# Side-chain substitutions in a minibinder against TATA-box-binding protein

The target was the TATA-box-binding protein of Methanospirillum.

Target sequence: MIITNIVASGDLHQSVDLDTLRSLGSIYIYNTEKYHGGYILLSSCKATVYRSGKYIFTGLKNPDILIETWKEFISLLTSYVNTSLAESPIIRNIVILENYGEKINLTHMCNSASMENVEYEPEQFPGLIYRMKHGTALIFSSGKIVIAGVKSIDEAKDSYANLKSILDTM

Starting minibinder sequence: GLSLPERFRARLERIKNAPKKTEDKAVEIFSIISTIEAIIKVVDDEEKKKLKPVLKEAEDLFKKFRV

In silico complex, binder last:
């Protein structure tokens, strides 16, 4: 399992003056003509902060450091914003790459009577699309699998385990 | 049916026009960006060429809404 990206979001519950954050210097990008939020470079990801106090973390690759990353973010903001009511972030999306380890017959998988919520139109896209209880899998004949739309590593593991069980019985 | 690039374009248009706050739209768009980036790592060059313009469109839209 390779985690390619984590999207998380939260709320400071305070209005943010995005111009005052320019004092953060080179880690801060804010273009008032094009954007309504400020962009902060953190050690392990990128943050966007909005005037409303809402914020988004993008590009994180390890969920185990989410709270540490949030603490870094808060420590940067606390000189400019009252952070006492800030909510820690919630994971909104995890994208993973998995490898089944052998080729997959996508036509056979698509024709299986046990498969529902499957879309396979190889003239449009070479992968098979499988909608699961948790997230969506894009499955390729090479054995490579993309799972997106899961909100935890446990959901990702559960979704892959179910998919692998189906593939093993083909 | 629609190709995967066409499906992503349709979803981006729906998000753009949705009655949602800018911040909520930005989260949805970045989730699409992340998905396309993962797909590009596993498809051949022909599919990469079809998906890269859609990725660029999503990135441009995200910049518009991340502020």

All structures and outcomes described here came from computation, and none was measured.

## Trial 1: G1N

Compared with the starting design, the first parent, G1N was predicted to bind worse. The binder's N-terminal glycine had only grazed target E121 and Q124. The variant could not be placed reliably on the target, so its contacts offered no explanation. G1 was retained.

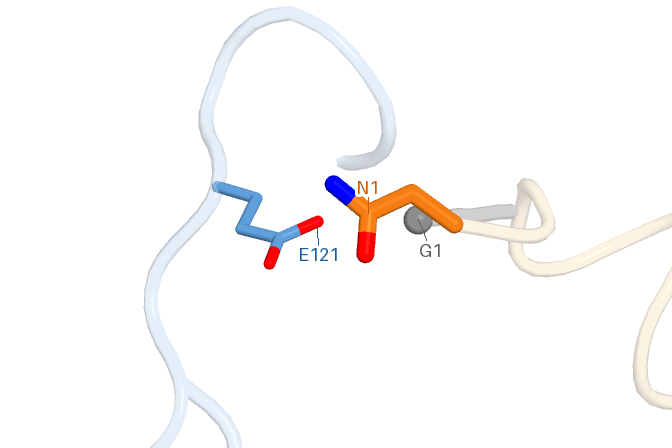
G1N near target E121, with the old side chain in gray, the new one in orange and the target in blue. Throughout, dashed lines are the polar contacts of just the one model drawn; the discussion ignores those that don't recur across predictions.

## Trial 2: L4F/V43F/E47M

According to the model, L4F/V43F/E47M likely diminished binding. In the parent, binder L4, V43 and E47 rested against target F125, F140 and P126, respectively. The variant had no dependable binding geometry. Added bulk may have crowded this hydrophobic patch, but no single substitution could be blamed, and none was kept.

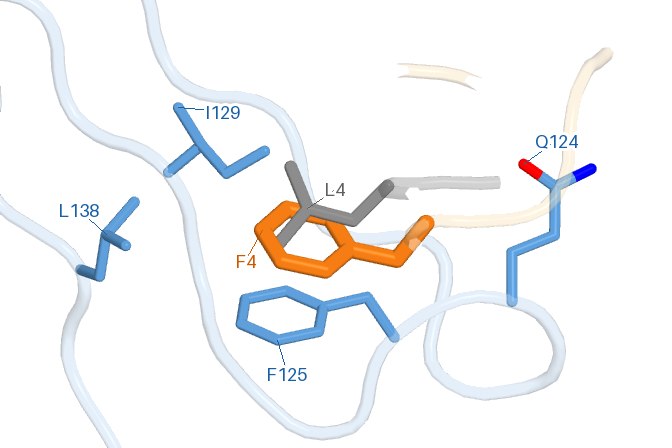
L4F with target Q124, F125, I129 and L138.

## Trial 3: V43R

Predicted binding by the V43R variant trailed that of the parent. Binder V43, in the loop after helix 2, had lain against target F140. The variant's placement was uncertain, but a long, charged arginine was plausibly a poor substitute for a compact hydrophobic group beside that ring. Valine stayed.

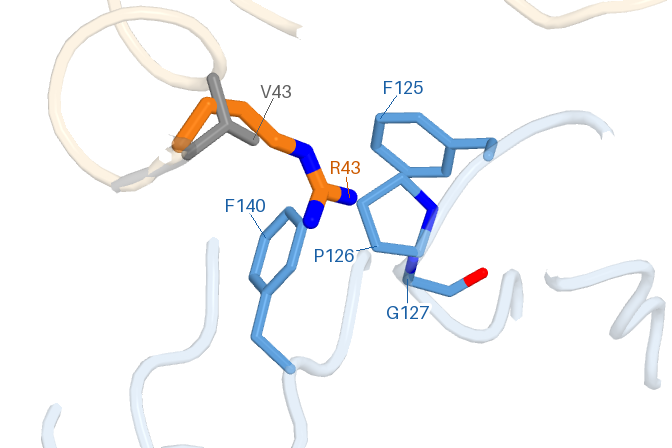
V43R overlaid on the parent's pose, with target F125, P126, G127 and F140.

## Trial 4: G1D

With G1D in place, the binder underperformed the parent in the prediction. The model settled on no clear arrangement for the complex. An aspartate at the binder's N terminus might have repelled target E121, but neutral asparagine had also been unfavorable, so charge alone was an insufficient explanation. The parent was unchanged.

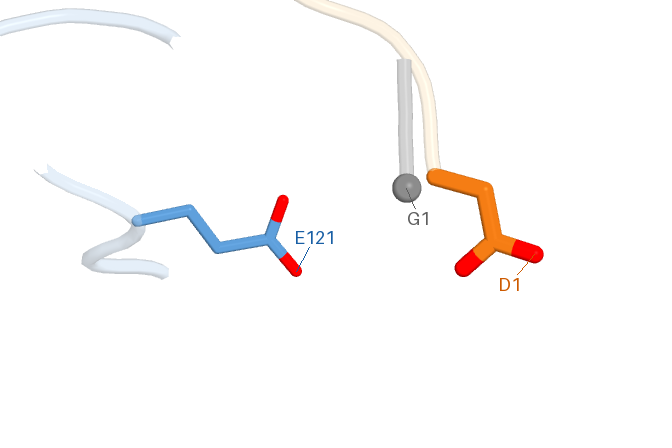
G1D overlaid on the parent's pose, with target E121.

## Trial 5: F30L

When the binder took on F30L, the result was a large improvement in predicted binding. This helix 2 position faced the target's β-sheet, where phenylalanine had contacted V7 and T58 and leucine now met V7 and I56. Elsewhere, binder E23 exchanged a hydrogen bond to target S52 for a salt bridge with K54, and the backbone of binder V67 hydrogen-bonded to S52. The smaller, more flexible side chain may have let the helix sit better while preserving hydrophobic contact. This variant became the parent.

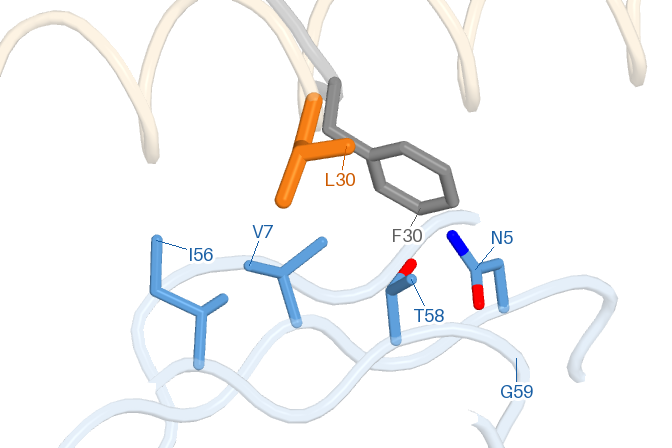
F30L with target N5, V7, I56, T58 and G59.

## Trial 6: G1P/K64R/V67P

For the G1P/K64R/V67P variant, binding was expected to be on par with the parent's. Binder position 1 remained marginal, and R64 preserved a backbone hydrogen bond to target H36, an interaction that needs no particular side chain. At the binder's C terminus, P67 lay against H36, giving up valine's contacts with target Y50, S52 and K54 at no evident net cost. The substitutions were not adopted.

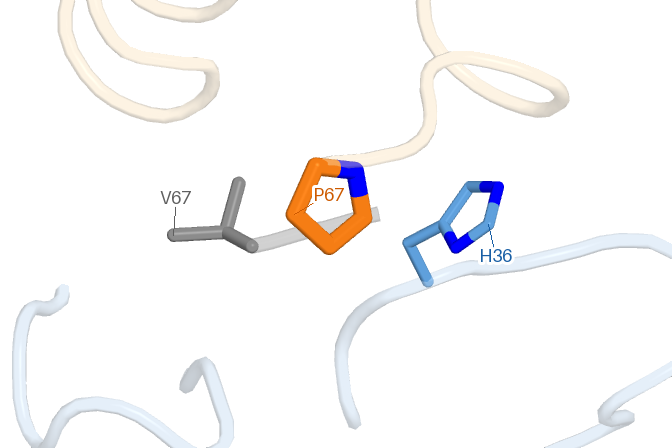
V67P near target H36, with the parent overlaid on the variant's pose.

## Trial 7: V67T

Set against the parent, V67T gave worse computed binding. The binder's last residue left target Y50, S52 and K54 for a backbone hydrogen bond to H36. Binder E23 lost its salt bridge with target K54 and returned to S52. Proline had also abandoned valine's contacts, so the lost salt bridge or threonine's polarity seemed the likelier cause. V67 was retained.

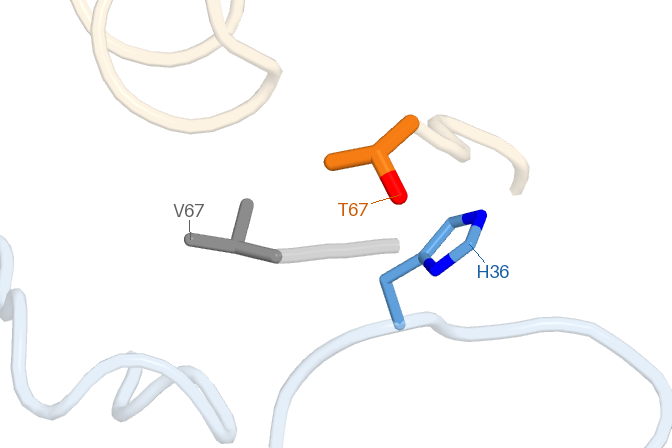
V67T near target H36, with the parent overlaid on the variant's pose.

## Trial 8: R7Q/L30F/K41E

The model indicated that R7Q/L30F/K41E likely diminished binding greatly. The binder adopted a different pose, with F30 against target T136, L138 and V146, away from leucine's site at V7 and I56. Binder Q7 lacked arginine's salt bridge to target E119, and E41 made no lasting contact where lysine had leaned on target L97. Reversing the favorable F30L probably contributed, although the three effects could not be separated. The parent stood.

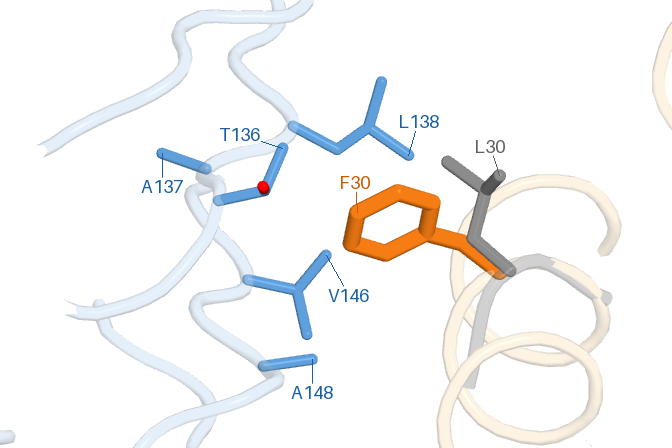
L30F with target T136, A137, L138, V146 and A148, the parent overlaid on the variant's pose.

## Trial 9: E23P/S31I/K63E

Modelled binding by the E23P/S31I/K63E variant surpassed that of the parent. In binder helix 2, P23 packed against target Y50 and K54 in place of a salt bridge, while I31 kept contact with target N93 without serine's hydrogen bond. In the binder's tail, E63 stayed against target Y35 and added a hydrogen bond to Y39, and binder R66 formed a backbone hydrogen bond with target G37.

Proline suits the first turn of a helix and stacks well on tyrosine, so nonpolar packing may have offset the lost polar bonds. No substitution was tested alone, and all three passed into the new parent.

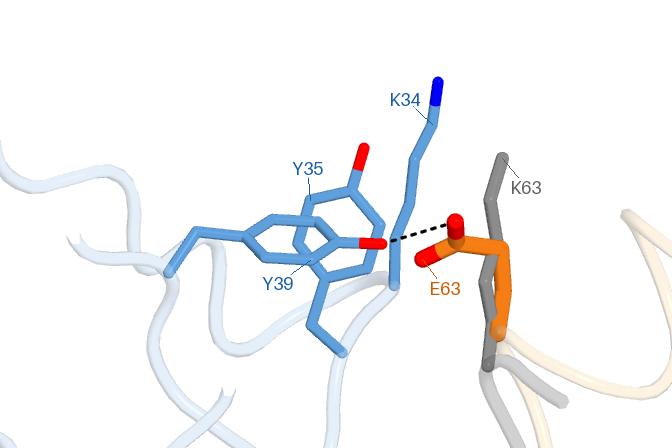
K63E with target K34, Y35 and Y39.

## Trial 10: G1K/S34W/F62W

Carrying G1K/S34W/F62W, the binder was predicted to fall far short of the parent. Binder K1 gained a salt bridge with target E121, and W62 kept phenylalanine's contact with target Y39. In mid-helix 2, W34 still touched target N5 but lost serine's hydrogen bond to it. Tryptophan may have been too large so close to the sheet, though substitutions at position 1 had also been costly on their own. The set was discarded.

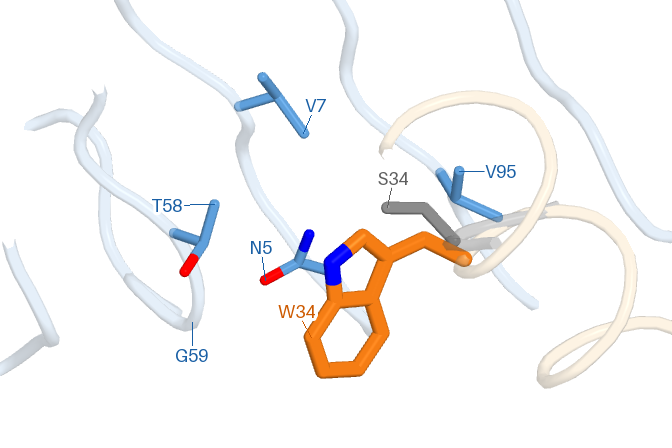
S34W with target N5, V7, T58, G59 and V95.

## Trial 11: L4Y/S34H/A38L

Introducing L4Y/S34H/A38L resulted in a loss of predicted binding strength. Each larger residue made more contact: binder Y4 added target I129 and L138, H34 added target T58 while still hydrogen-bonding to N5, and L38 pressed on target T4, V95, L97 and V146. However, binder P23, K41 and V42 lost packing against target Y50, L97 and V146, respectively. Bulk in the middle of helix 2 may have loosened both its ends. The parent was kept.

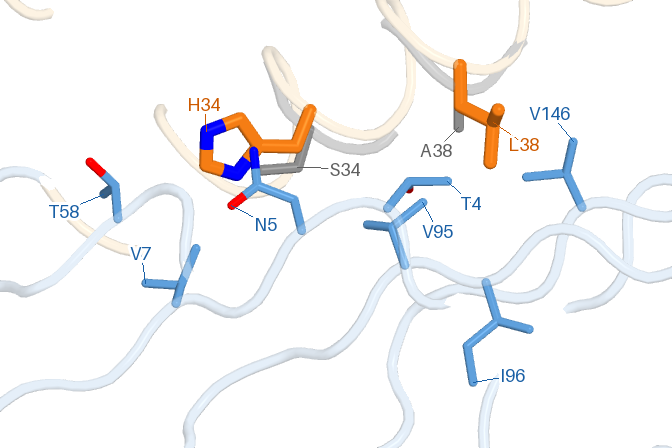
A38L and S34H with target T4, N5, V7, T58, V95, I96 and V146.

## Trial 12: R7K

The R7K variant was expected to bind about as well as the parent. Lysine in binder helix 1 preserved the salt bridge with target E119 and avoided arginine's close approach to the like-charged target R131. Either cation apparently sufficed here, and R7 remained.

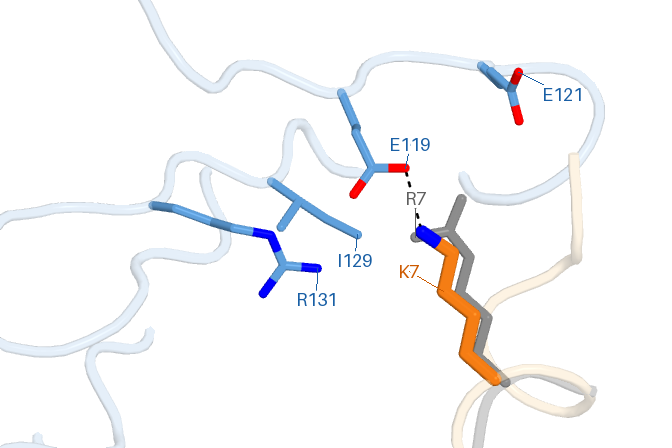
R7K with target E119, E121, I129 and R131.

## Trial 13: R66K

In the computed comparison, R66K was equivalent to the parent. In the binder's tail, arginine had contacted target Y35, Y39 and Y50 and hydrogen-bonded to G37 and Y39. Lysine engaged target H36 instead, while binder T22 and A26 came against Y50. These contacts may have compensated for the lost network. The substitution was not carried forward.

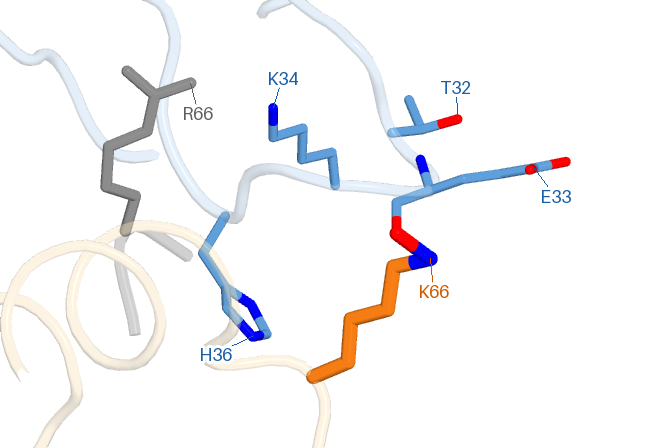
R66K with target T32, E33, K34 and H36, the parent overlaid on the variant's pose.

## Trial 14: F62K

Judging by the model, F62K likely had no effect on binding. The phenylalanine in binder helix 3 had rested on target Y39, which lysine only brushed. Binder I31 gained contact with target V7, while binder R66 lost its contact with Y50. The aromatic pairing thus appeared dispensable, although the parent kept F62.

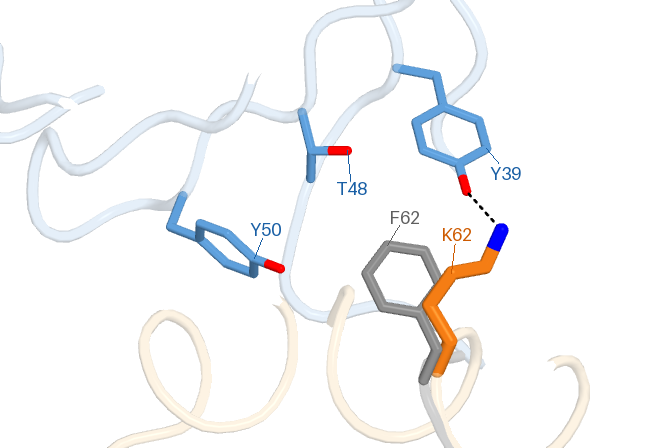
F62K with target Y39, T48 and Y50.

## Trial 15: L4F/A26P/E47R

Predicted binding by the L4F/A26P/E47R variant resembled that of the parent. Binder F4 extended from target F125 to I129 and L138, P26 met target Y50, and R47 lay against target P126 as glutamate had. Binder D24 gained a salt bridge with target R92, but P23 and K41 lost their packing on the target. Gains and losses may have cancelled, and the parent was retained.

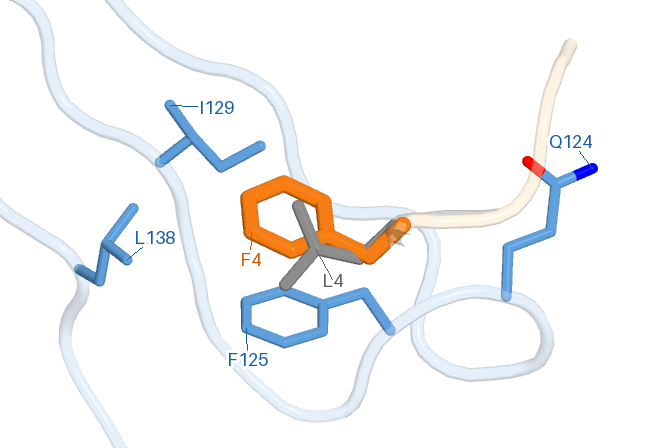
L4F beside target Q124, F125, I129 and L138.

## Trial 16: P23E/E63K/V67Q

With P23E/E63K/V67Q in place, the modelled binder underperformed the parent. Binder E23 still lay against target Y50 and K54 and added a hydrogen bond to S52. The tail, however, gave up several contacts: K63 left target Y35 and Y39, Q67 left H36, and R66 lost hydrogen bonds to G37 and Y39. A looser tail was a plausible cause, though removing proline from helix 2 could also have mattered. None of the three was kept.

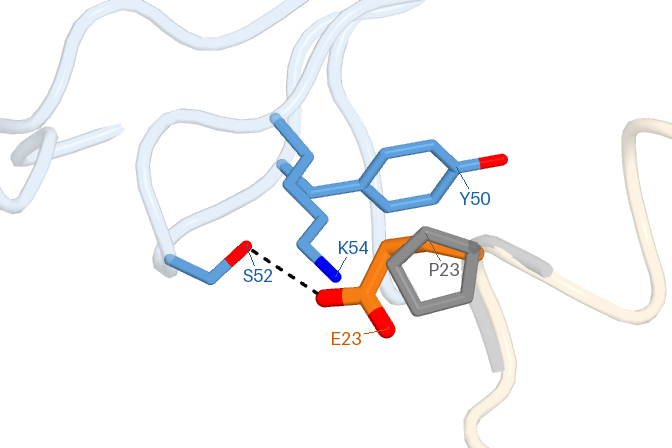
P23E with target Y50, S52 and K54.

## Trial 17: F65P

Giving the binder F65P brought an improvement in predicted binding. Phenylalanine in the tail had scarcely reached target Y50, whereas proline nestled against Y35 and Y39. Binder R66 surrendered contacts in that region, but T22 and A26 gained packing on target Y50, and binder D24 formed a salt bridge with K54. Proline may have restrained the tail in a shape that presented its ring to the tyrosines. This variant became the parent.

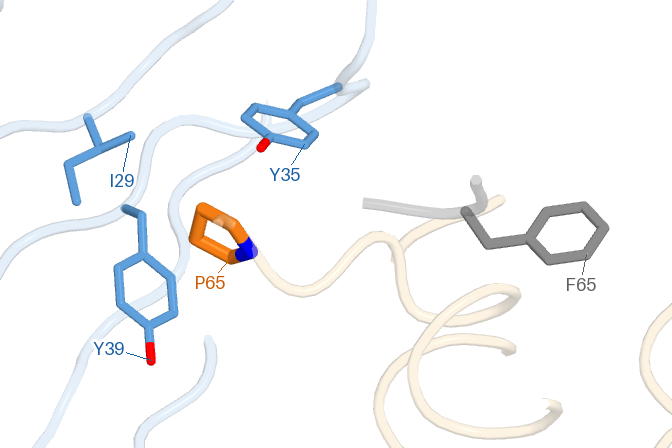
F65P with target I29, Y35 and Y39, the parent overlaid on the variant's pose.

## Trial 18: T22V/S34G/E63K

For T22V/S34G/E63K, expected binding was level with the parent's. Binder V22, similar in shape to threonine, maintained contact with target H36 and Y50. Binder G34 lost the hydrogen bond to target N5, and K63 lost those to target H36 while still touching Y35. These bonds appeared inessential, unless valine had compensated for them. The parent was retained.

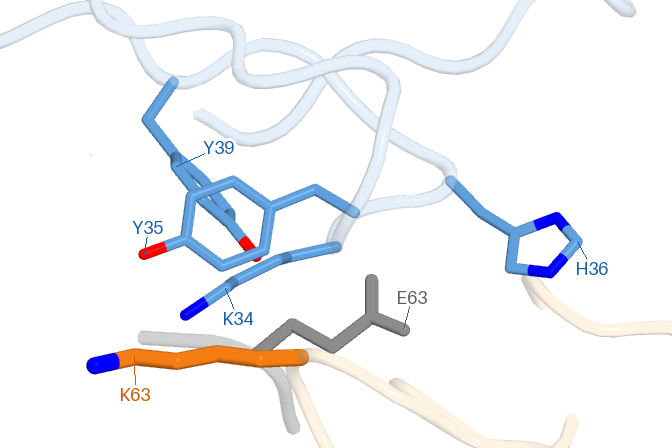
E63K with target K34, Y35, H36 and Y39.

## The resulting design

The best design came from trial 17 and carried E23P/L30/S31I/K63E/F65P, its L30 having come from F30L. It was predicted to bind far better than the starting design, and its interface was modelled with confidence.

Final sequence: GLSLPERFRARLERIKNAPKKTPDKAVEILIIISTIEAIIKVVDDEEKKKLKPVLKEAEDLFEKPRV

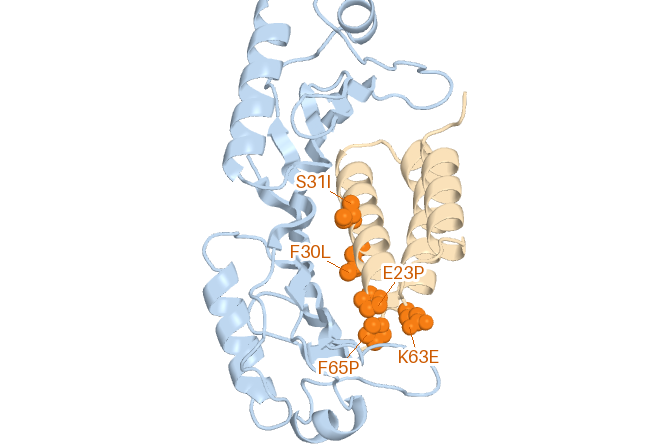
The final complex, with the target in pale blue, the binder in pale orange and side chains that differ from the start as orange spheres.

## What the target wanted from a binder

The predictions favored a helix with small or aliphatic side chains facing the target's β-sheet. Leucine at binder position 30, against target V7, I56 and T58, was the clearest preference, with V27 and I31 alongside. Binder L4, I39, V42 and V43 covered the hydrophobic patch around target F125, L138 and F140. Positions 34 and 38 fared best when small, and either arginine or lysine at position 7 paired with target E119.

Near the target's tyrosines, the predictions favored proline: binder P65 against Y35 and Y39 and, as part of a combined change, P23 against Y50. Binder D24 supplied an acidic partner for target K54. Positions 62 and 66 tolerated lysine, while position 67 fared better in variants with valine or proline than with a polar residue.

The predictions disfavored phenylalanine at binder position 30, arginine at 43, and asparagine or aspartate at 1. They also disfavored combinations that put bulk at 34, 38 or 43, even where larger side chains reached more of the target.